# Interface substitutions in a nanobody designed against a Prosthecochloris FeoC domain protein

The target is a transcriptional regulator HTH-type FeoC domain-containing protein from Prosthecochloris, possibly a single domain of it. The site consists mainly of its N-terminal segment, a neighbouring helix and the loop leading into that helix.

Target sequence: MSLVDLKDYLQKRKRVSIGDLSIHFRTSSTALEPMLEHWVRKGSVQKVAHEGCCQGTHVGCSCGGNHQEWYEWTGG

Starting nanobody (VHH): QVKLQESGGGLVQPGESLTLSCAVSVRISSIDLLGWYRQAPGKQREMVASIASSGLEFYLDSVKGRFTVSRDNTKNTVKLQMNSLKPEDTAIYYCNARIEVRGRKLAYWGQGTQVTVSS

In silico complex, binder last:
């Protein structure tokens, strides 16, 4: 696949966790991270560490302890 | 430690082909991502092509259809076939390996091999 295929998926989803990306592309987070770093460097994608984990969830959601990396479409 | 040794770089004319090869000191089946980066003078290093342990291949858009990444688990090598080379492909090409070991994410780099495309 091209890097554009990853970008297009992020553009469609707007915000997606590394876990969701790993499932969708059937590949490890270790393999996906350099591709995501490419788009972060280009300014099309932003790494968001914890914001989506706590929003709209129980107070016991530990964004500081068990957060997943999230990626947000910022290109435009 | 994982050691990576690139070979196959050189000087070619536009439209010609080169094959880069990277010998890996450990079993490549244990590595999450193997691939190729390049850096031209005055530019940032960029991922060119990579292959995950899942078999999924990733390509920079400008090289898709011209470059092909592959691995040979028997010879413990990753290769980059570069066809229809253009002057903008001129760069130092680096082999890269990424692996997770006991929860730690590690990256290893080769020394690089020069590819020069000029008329």
């Amino acid at each position: 696949m091209s890097l554009v295929d990853l970008k297009d998926y992020l553009q469609k989803r707007k915000r997606v966790s590394i876990g969701d990306l790993s499932i969708h592309f059937r590949t490890s987070s270790t393999a996906l991270e350099p591709m995501l770093e490419h788009w972060v460097r280009k300014g099309s994608v932003q790494k968001v560490a914890h914001e989506g984990c706590c929003q709209g969830t129980h107070v016991g959601c530990s964004c500081g302890g068990n957060h997943q990396e999230w990626y947000e479409w910022t290109g435009g | 430690q994982v050691k990576l040794q690139e070979s196959g770089g050189g000087l070619v004319q536009p439209g010609e082909s080169l094959t880069l090869s990277c010998a890996v000191s450990v079993r490549i089946s244990s590595i999450d991502l193997l691939g190729w980066y390049r850096q031209a003078p005055g530019k940032q290093r960029e991922m060119v092509a990579s292959i995950a342990s899942s078999g999924l291949e990733f390509y920079l858009d400008s090289v898709k259809g011209r470059f092909t990444v592959s691995r040979d688990n028997t010879k413990n090598t990753v290769k980059l076939q570069m066809n229809s080379l253009k002057p903008e492909d001129t760069a130092i090409y680096y082999c890269n390996a990424r692996i997770e070991v006991r929860g730690r994410k590690l990256a290893y780099w080769g020394q690089g091999t020069q590819v020069t495309v000029s008329s």

All structures, and all effects of substitutions on binding, are computed rather than measured. Numbering is sequential along each chain and follows no antibody scheme. Each candidate carries substitutions in the parent, the best binder up to that point.

## The CDR2 face and its surroundings

Candidate 1 combines L to S at position 56, F to L at position 58 and I to D at position 99. Compared with the parent, it shows a large loss of predicted affinity. In the parent's CDR2, L56 lies against target M1 and F25, and F58 against target M1, L32 and M35, while I99 in CDR3 only grazes target T30. The candidate has no reliable pose, possibly because smaller side chains cover this hydrophobic patch poorly.

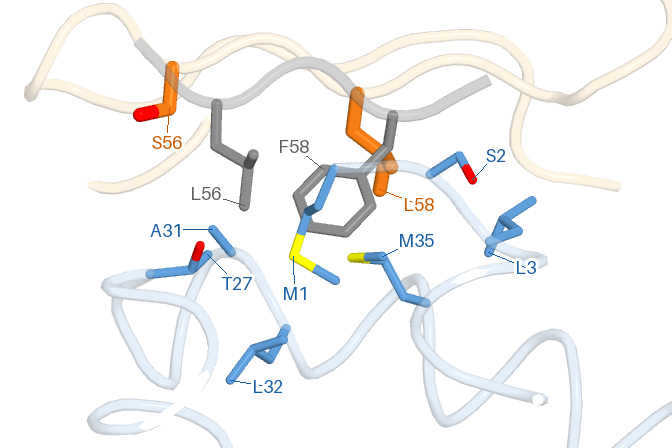
F to L at position 58 and L to S at position 56 near target M1, L32 and M35, with old side chains gray, new ones orange and target residues blue. The close-ups each come from a single predicted structure, whose polar contacts are dashed; some don't hold up in repeat predictions, and the text doesn't count them.

Should L to I at position 33, S to E at position 50 and Y to H at position 59 be made (candidate 2), predicted recognition deteriorates sharply. Parent L33, in CDR1, rests on target A31, P34 and M35, and parent S50 lightly touches that methionine. Binder Y59 forms backbone hydrogen bonds with target M1 and L3. No dependable complex emerges. A charge beside the methionine may be unfavorable, although its effect is not isolated.

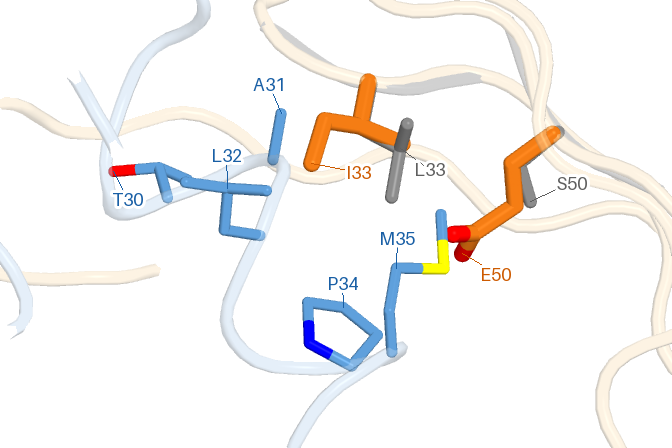
L to I at position 33 and S to E at position 50, overlaid on the parent's pose near target A31, P34 and M35.

In candidate 3, L to N at position 56, F to L at position 58 and Y to F at position 59 are expected to weaken binding greatly. The pose becomes uncertain. Phenylalanine could in principle keep the backbone bonds of binder Y59, so reduced nonpolar contact around target M1 seems the likelier cause.

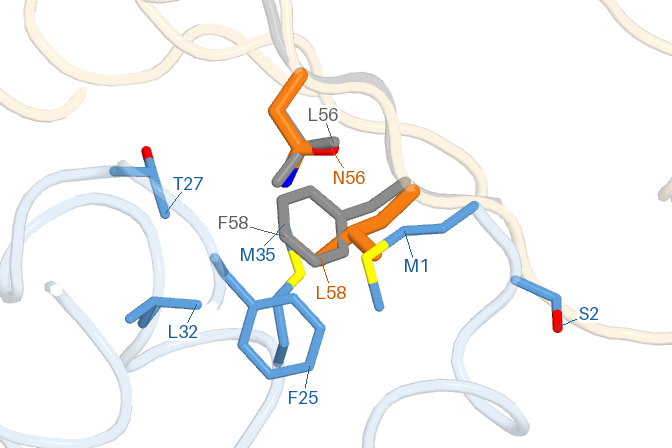
F to L at position 58 and L to N at position 56, overlaid on the parent's pose near target M1, F25 and M35.

Given S to G at position 53 (candidate 4), the model expects much diminished binding. This CDR2 serine has no stable target contact, so contacts do not explain why the pose becomes unreliable. Glycine may make the loop too flexible.

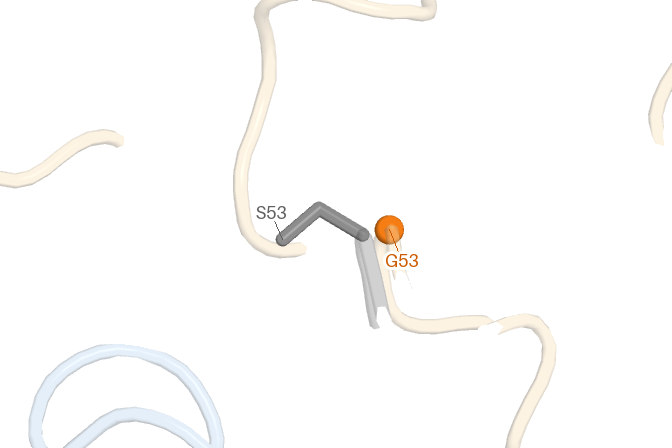
S to G at position 53, with no target residue close enough to be drawn.

## CDR1 and CDR3 near the target helix

With the parent as baseline, I to V at position 28 (candidate 5) markedly lowers predicted affinity. Binder I28, in CDR1, makes no persistent contact with the target, yet shortening it leaves no convincing complex. Any effect is presumably indirect.

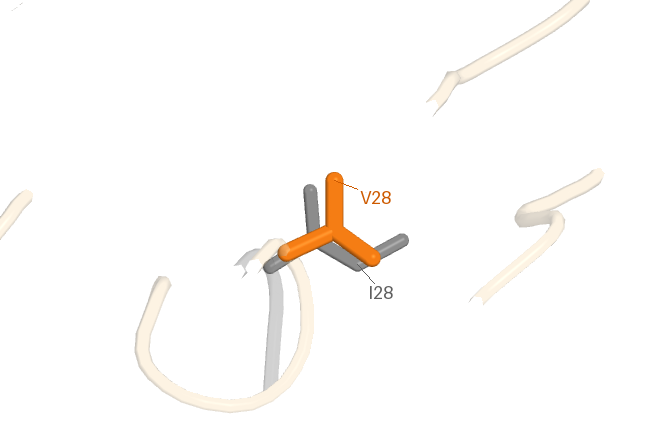
I to V at position 28, overlaid on the parent's pose, with no target residue near enough to show.

Candidate 6, carrying L to R at position 33, L to E at position 56 and R to F at position 98, shows far lower predicted affinity than the parent. Both leucines touch nonpolar target residues in the parent, and binder R98 leans on target P34. The candidate cannot be placed reliably, plausibly because burying charges where the leucines sat is costly.

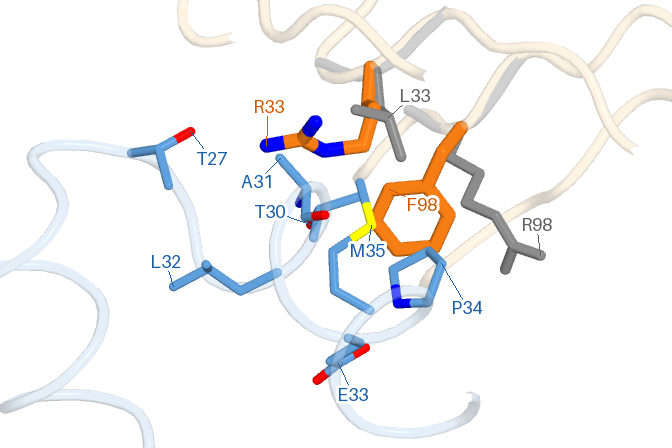
L to R at position 33 and R to F at position 98, overlaid on the parent's pose near target A31, P34 and M35.

Should I to F at position 99 be made (candidate 7), recognition is predicted to improve. Like isoleucine, the phenylalanine only brushes target T30, so its contacts do not explain the gain. The ring may help support CDR3. This candidate becomes the parent.

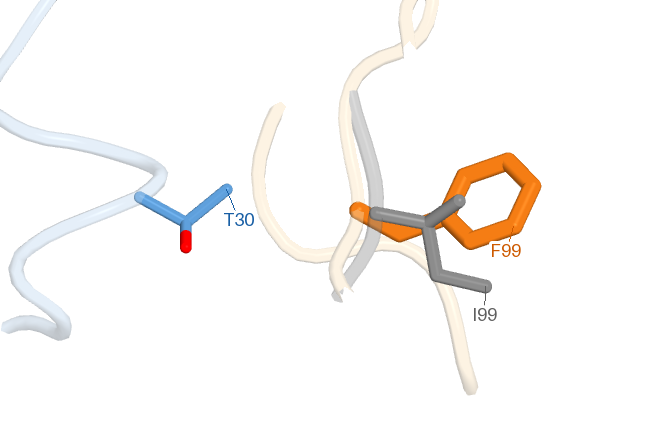
I to F at position 99 beside target T30.

In candidate 8, L to I at position 33, E to F at position 57 and R to L at position 98 are expected to weaken binding severely. Parent L33 and R98 both meet target P34, while parent E57 pairs its backbone with that of target M1. The new pose is unresolved, and the loss cannot be assigned to one substitution.

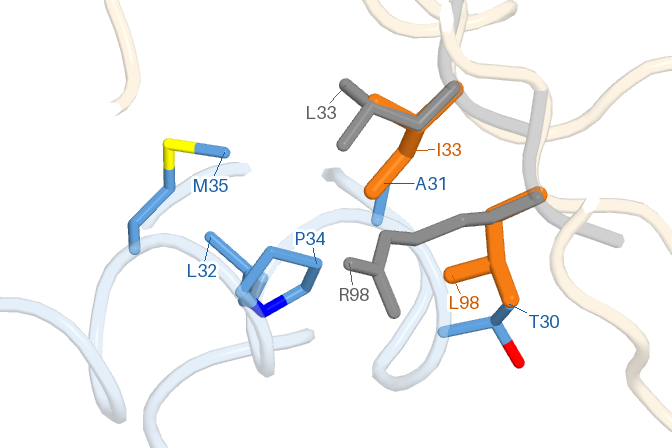
L to I at position 33 and R to L at position 98, overlaid on the parent's pose near target A31, P34 and M35.

## The hydrophobic patch around target M35

Given L to Y at position 33, L to V at position 56 and E to Q at position 100 (candidate 9), the model expects diminished binding. Binder Y33 keeps target A31 and P34 but loses M35, and binder V56 keeps target M1 but exchanges F25 for T27. Binder Q100 preserves the glutamate's hydrogen bond to target T30.

Elsewhere, binder F58 and L60 gain contact with target F25 and L3, respectively. However, binder D32 loses its hydrogen bond to target S28, binder K64 loses its salt bridge to target D5, and binder K105 approaches the like-charged target K47. These polar costs may outweigh the added packing.

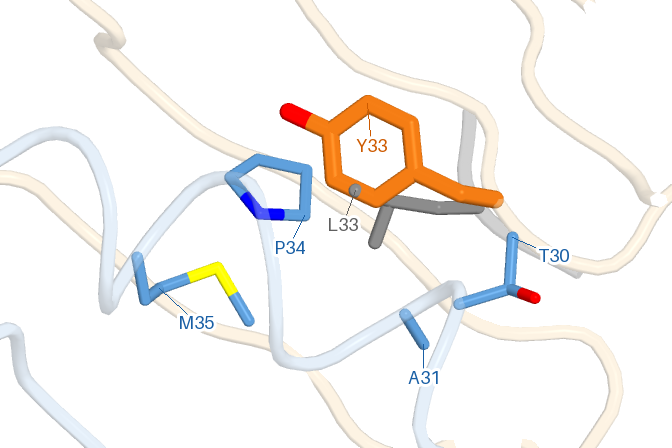
L to Y at position 33 near target A31, P34 and M35.

Relative to the parent, S to F at position 29, F to L at position 58 and K to L at position 105 (candidate 10) greatly lower predicted affinity. Parent S29 has no lasting target contact, whereas parent K105 forms a salt bridge with target E33. Losing that charge, the ring at position 58, or both could explain the lack of a settled pose.

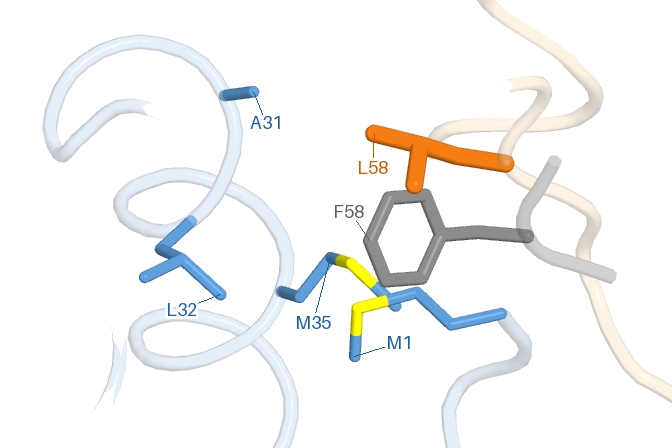
F to L at position 58 near target M1, L32 and M35.

Candidate 11, carrying only F to Y at position 58, shows a large loss of predicted affinity against the parent. The ring keeps target M35 but leaves M1 and L32 for L3 and H38, forming a hydrogen bond to that histidine. Binder E57 and Y59 lose their backbone bonds to target M1, and binder L56 loses target F25. Accommodating the hydroxyl appears to disturb the whole CDR2 edge, a cost the new hydrogen bond does not repay.

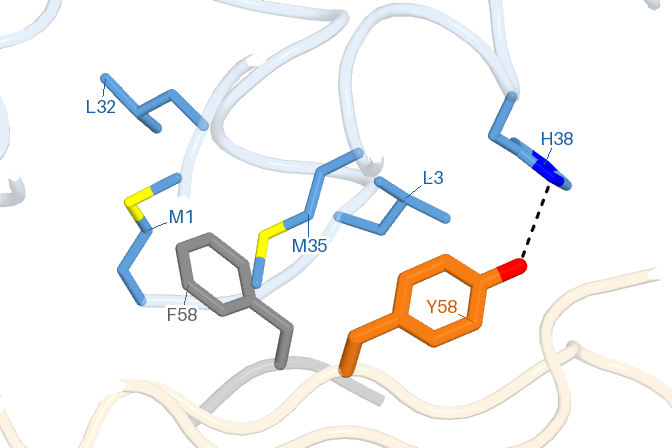
F to Y at position 58 among target M1, L3, L32, M35 and H38.

Should D to Y at position 32, F to V at position 58 and R to S at position 98 be made (candidate 12), modelled recognition deteriorates severely. In the parent, these positions engage target S28 and T30, the patch around target M35, and target P34, respectively. No trustworthy pose remains, perhaps partly because valine and serine are too short to maintain the packing.

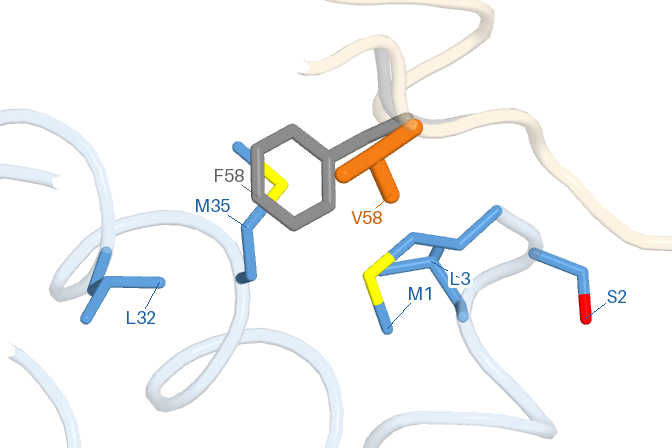
F to V at position 58, overlaid on the parent's pose near target M1, L32 and M35.

In candidate 13, L to V at position 33 is expected to leave binding about as it is. Valine retains target A31 and P34 but no longer reaches M35. New packing by binder D32, S54 and F58, against target A31, T27 and L6 respectively, may compensate. The parent keeps L33.

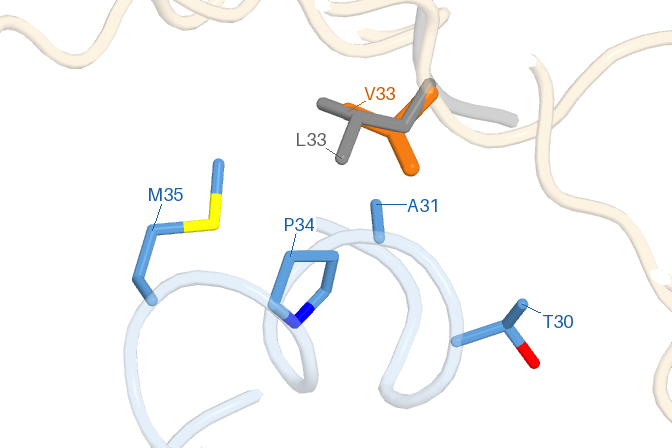
L to V at position 33 near target A31, P34 and M35.

## The margins of the hydrophobic patch

Given K to L at position 105 alone (candidate 14), the model expects greatly diminished binding. The parent's CDR3 lysine both lies against target E33 and pairs with its charge. Leucine offers only a nonpolar surface and yields no well-defined complex, suggesting that the positive charge matters.

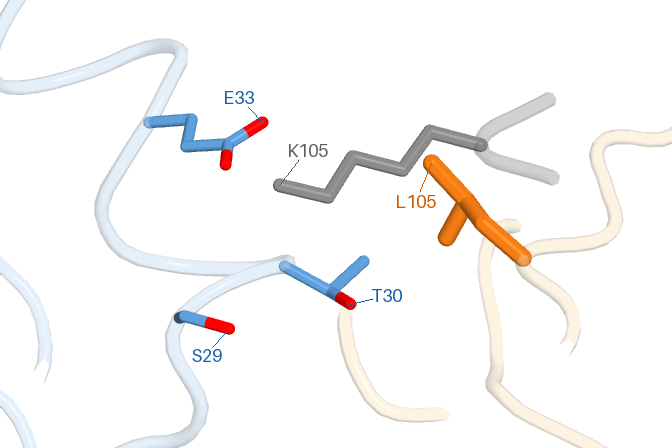
K to L at position 105 near target S29, T30 and E33.

With the parent as baseline, I to V at position 28, I to F at position 31 and K to R at position 105 (candidate 15) raise predicted affinity. Binder R105 still lies against target E33 but makes its salt bridge with target E69, and binder E100 gains packing against target T30. Neither CDR1 position contacts the target steadily, before or after.

Arginine's longer reach is a plausible contributor, although no candidate isolates it. The valine that was harmful alone in candidate 5 is accommodated here, so its effect may depend on context. All three substitutions pass into the new parent.

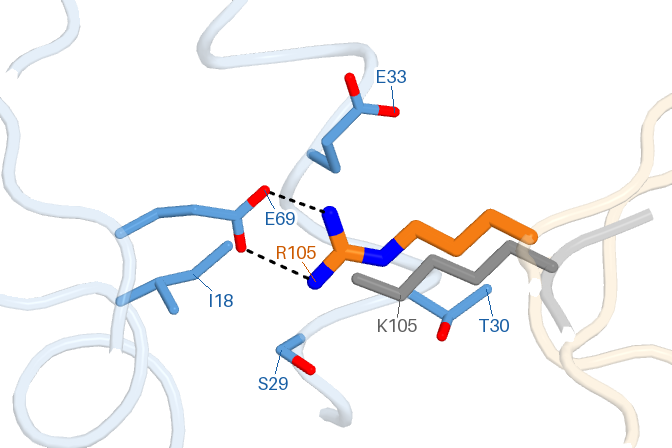
K to R at position 105 near target I18, E33 and E69.

Candidate 16, carrying D to L at position 32, shows much lower predicted affinity than the parent. Leucine still touches target T30 but lacks the aspartate's hydrogen bond to target S28, and binder E100 loses its packing against target T30. This hydroxyl-bearing part of the target seems to favor a polar partner.

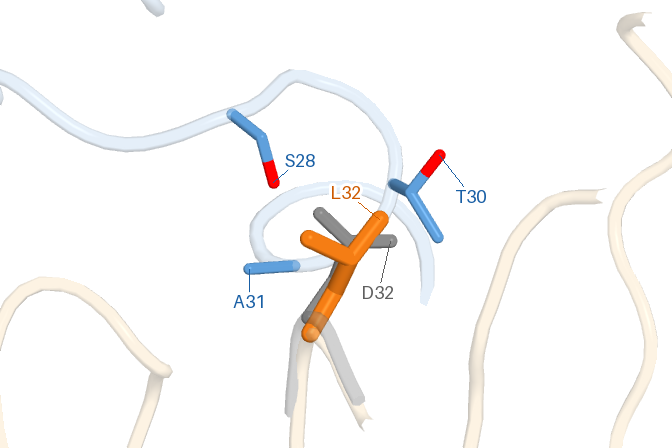
D to L at position 32 near target S28, T30 and A31.

Should L to W at position 33, S to W at position 54 and R to H at position 105 be made (candidate 17), predicted recognition falls steeply. Parent S54 hydrogen-bonds to target T27, and parent L33 fits against the target helix. Tryptophans may crowd both sites, while a shorter, mostly neutral histidine is unlikely to sustain the bridge to target E69. The pose is too uncertain to distinguish these explanations.

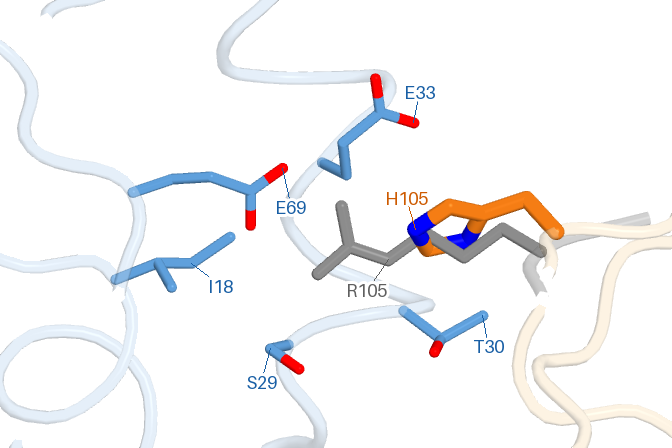
R to H at position 105, overlaid on the parent's pose near target E33 and E69.

In candidate 18, S to D at position 50 is expected to weaken binding greatly. The small CDR2 serine just reaches target M35, and with aspartate no credible pose is found. As with glutamate in candidate 2, an acidic group may be poorly solvated beside this nonpolar surface.

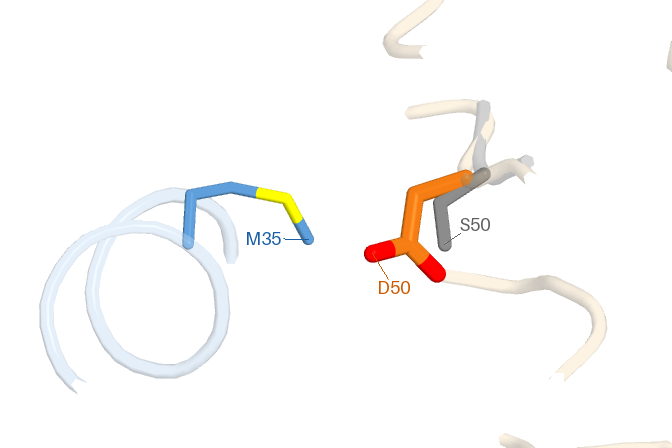
S to D at position 50, overlaid on the parent's pose beside target M35.

## The interface as a whole

The best design is candidate 15, whose predicted binding is far better than that of the starting nanobody. It carries I to V at position 28, I to F at positions 31 and 99, and K to R at position 105.

Final sequence: QVKLQESGGGLVQPGESLTLSCAVSVRVSSFDLLGWYRQAPGKQREMVASIASSGLEFYLDSVKGRFTVSRDNTKNTVKLQMNSLKPEDTAIYYCNARFEVRGRRLAYWGQGTQVTVSS

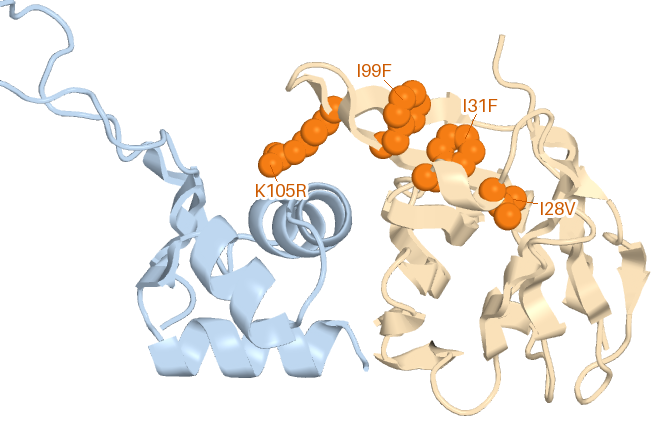
The final complex, with the target pale blue, the binder pale orange and side chains that differ from the start as orange spheres.

The predictions favor a binder that covers target M1, F25, L32, P34 and M35 with nonpolar side chains: phenylalanine at position 58, leucine at 56, and leucine or valine at 33, supported by binder M47 and R98. The backbone at binder positions 57 and 59 should stay paired with the target's N-terminus.

Around this core, the favored design places binder S54, D32 and E100 to hydrogen-bond with target T27, S28 and T30, respectively. Binder K64 faces target D5, and a long cationic side chain at position 105 faces target E33 and E69. Phenylalanine is preferred to isoleucine at position 99 despite little direct contact, while binder V28 and F31 are supported only in combination with R105.

The predictions disfavor tyrosine at position 58, an acid at 50, glycine at 53, and leucine at 32 or 105. Polar residues at 56 and bulky or charged ones at 33 also fare poorly, although that evidence comes only from combined substitutions.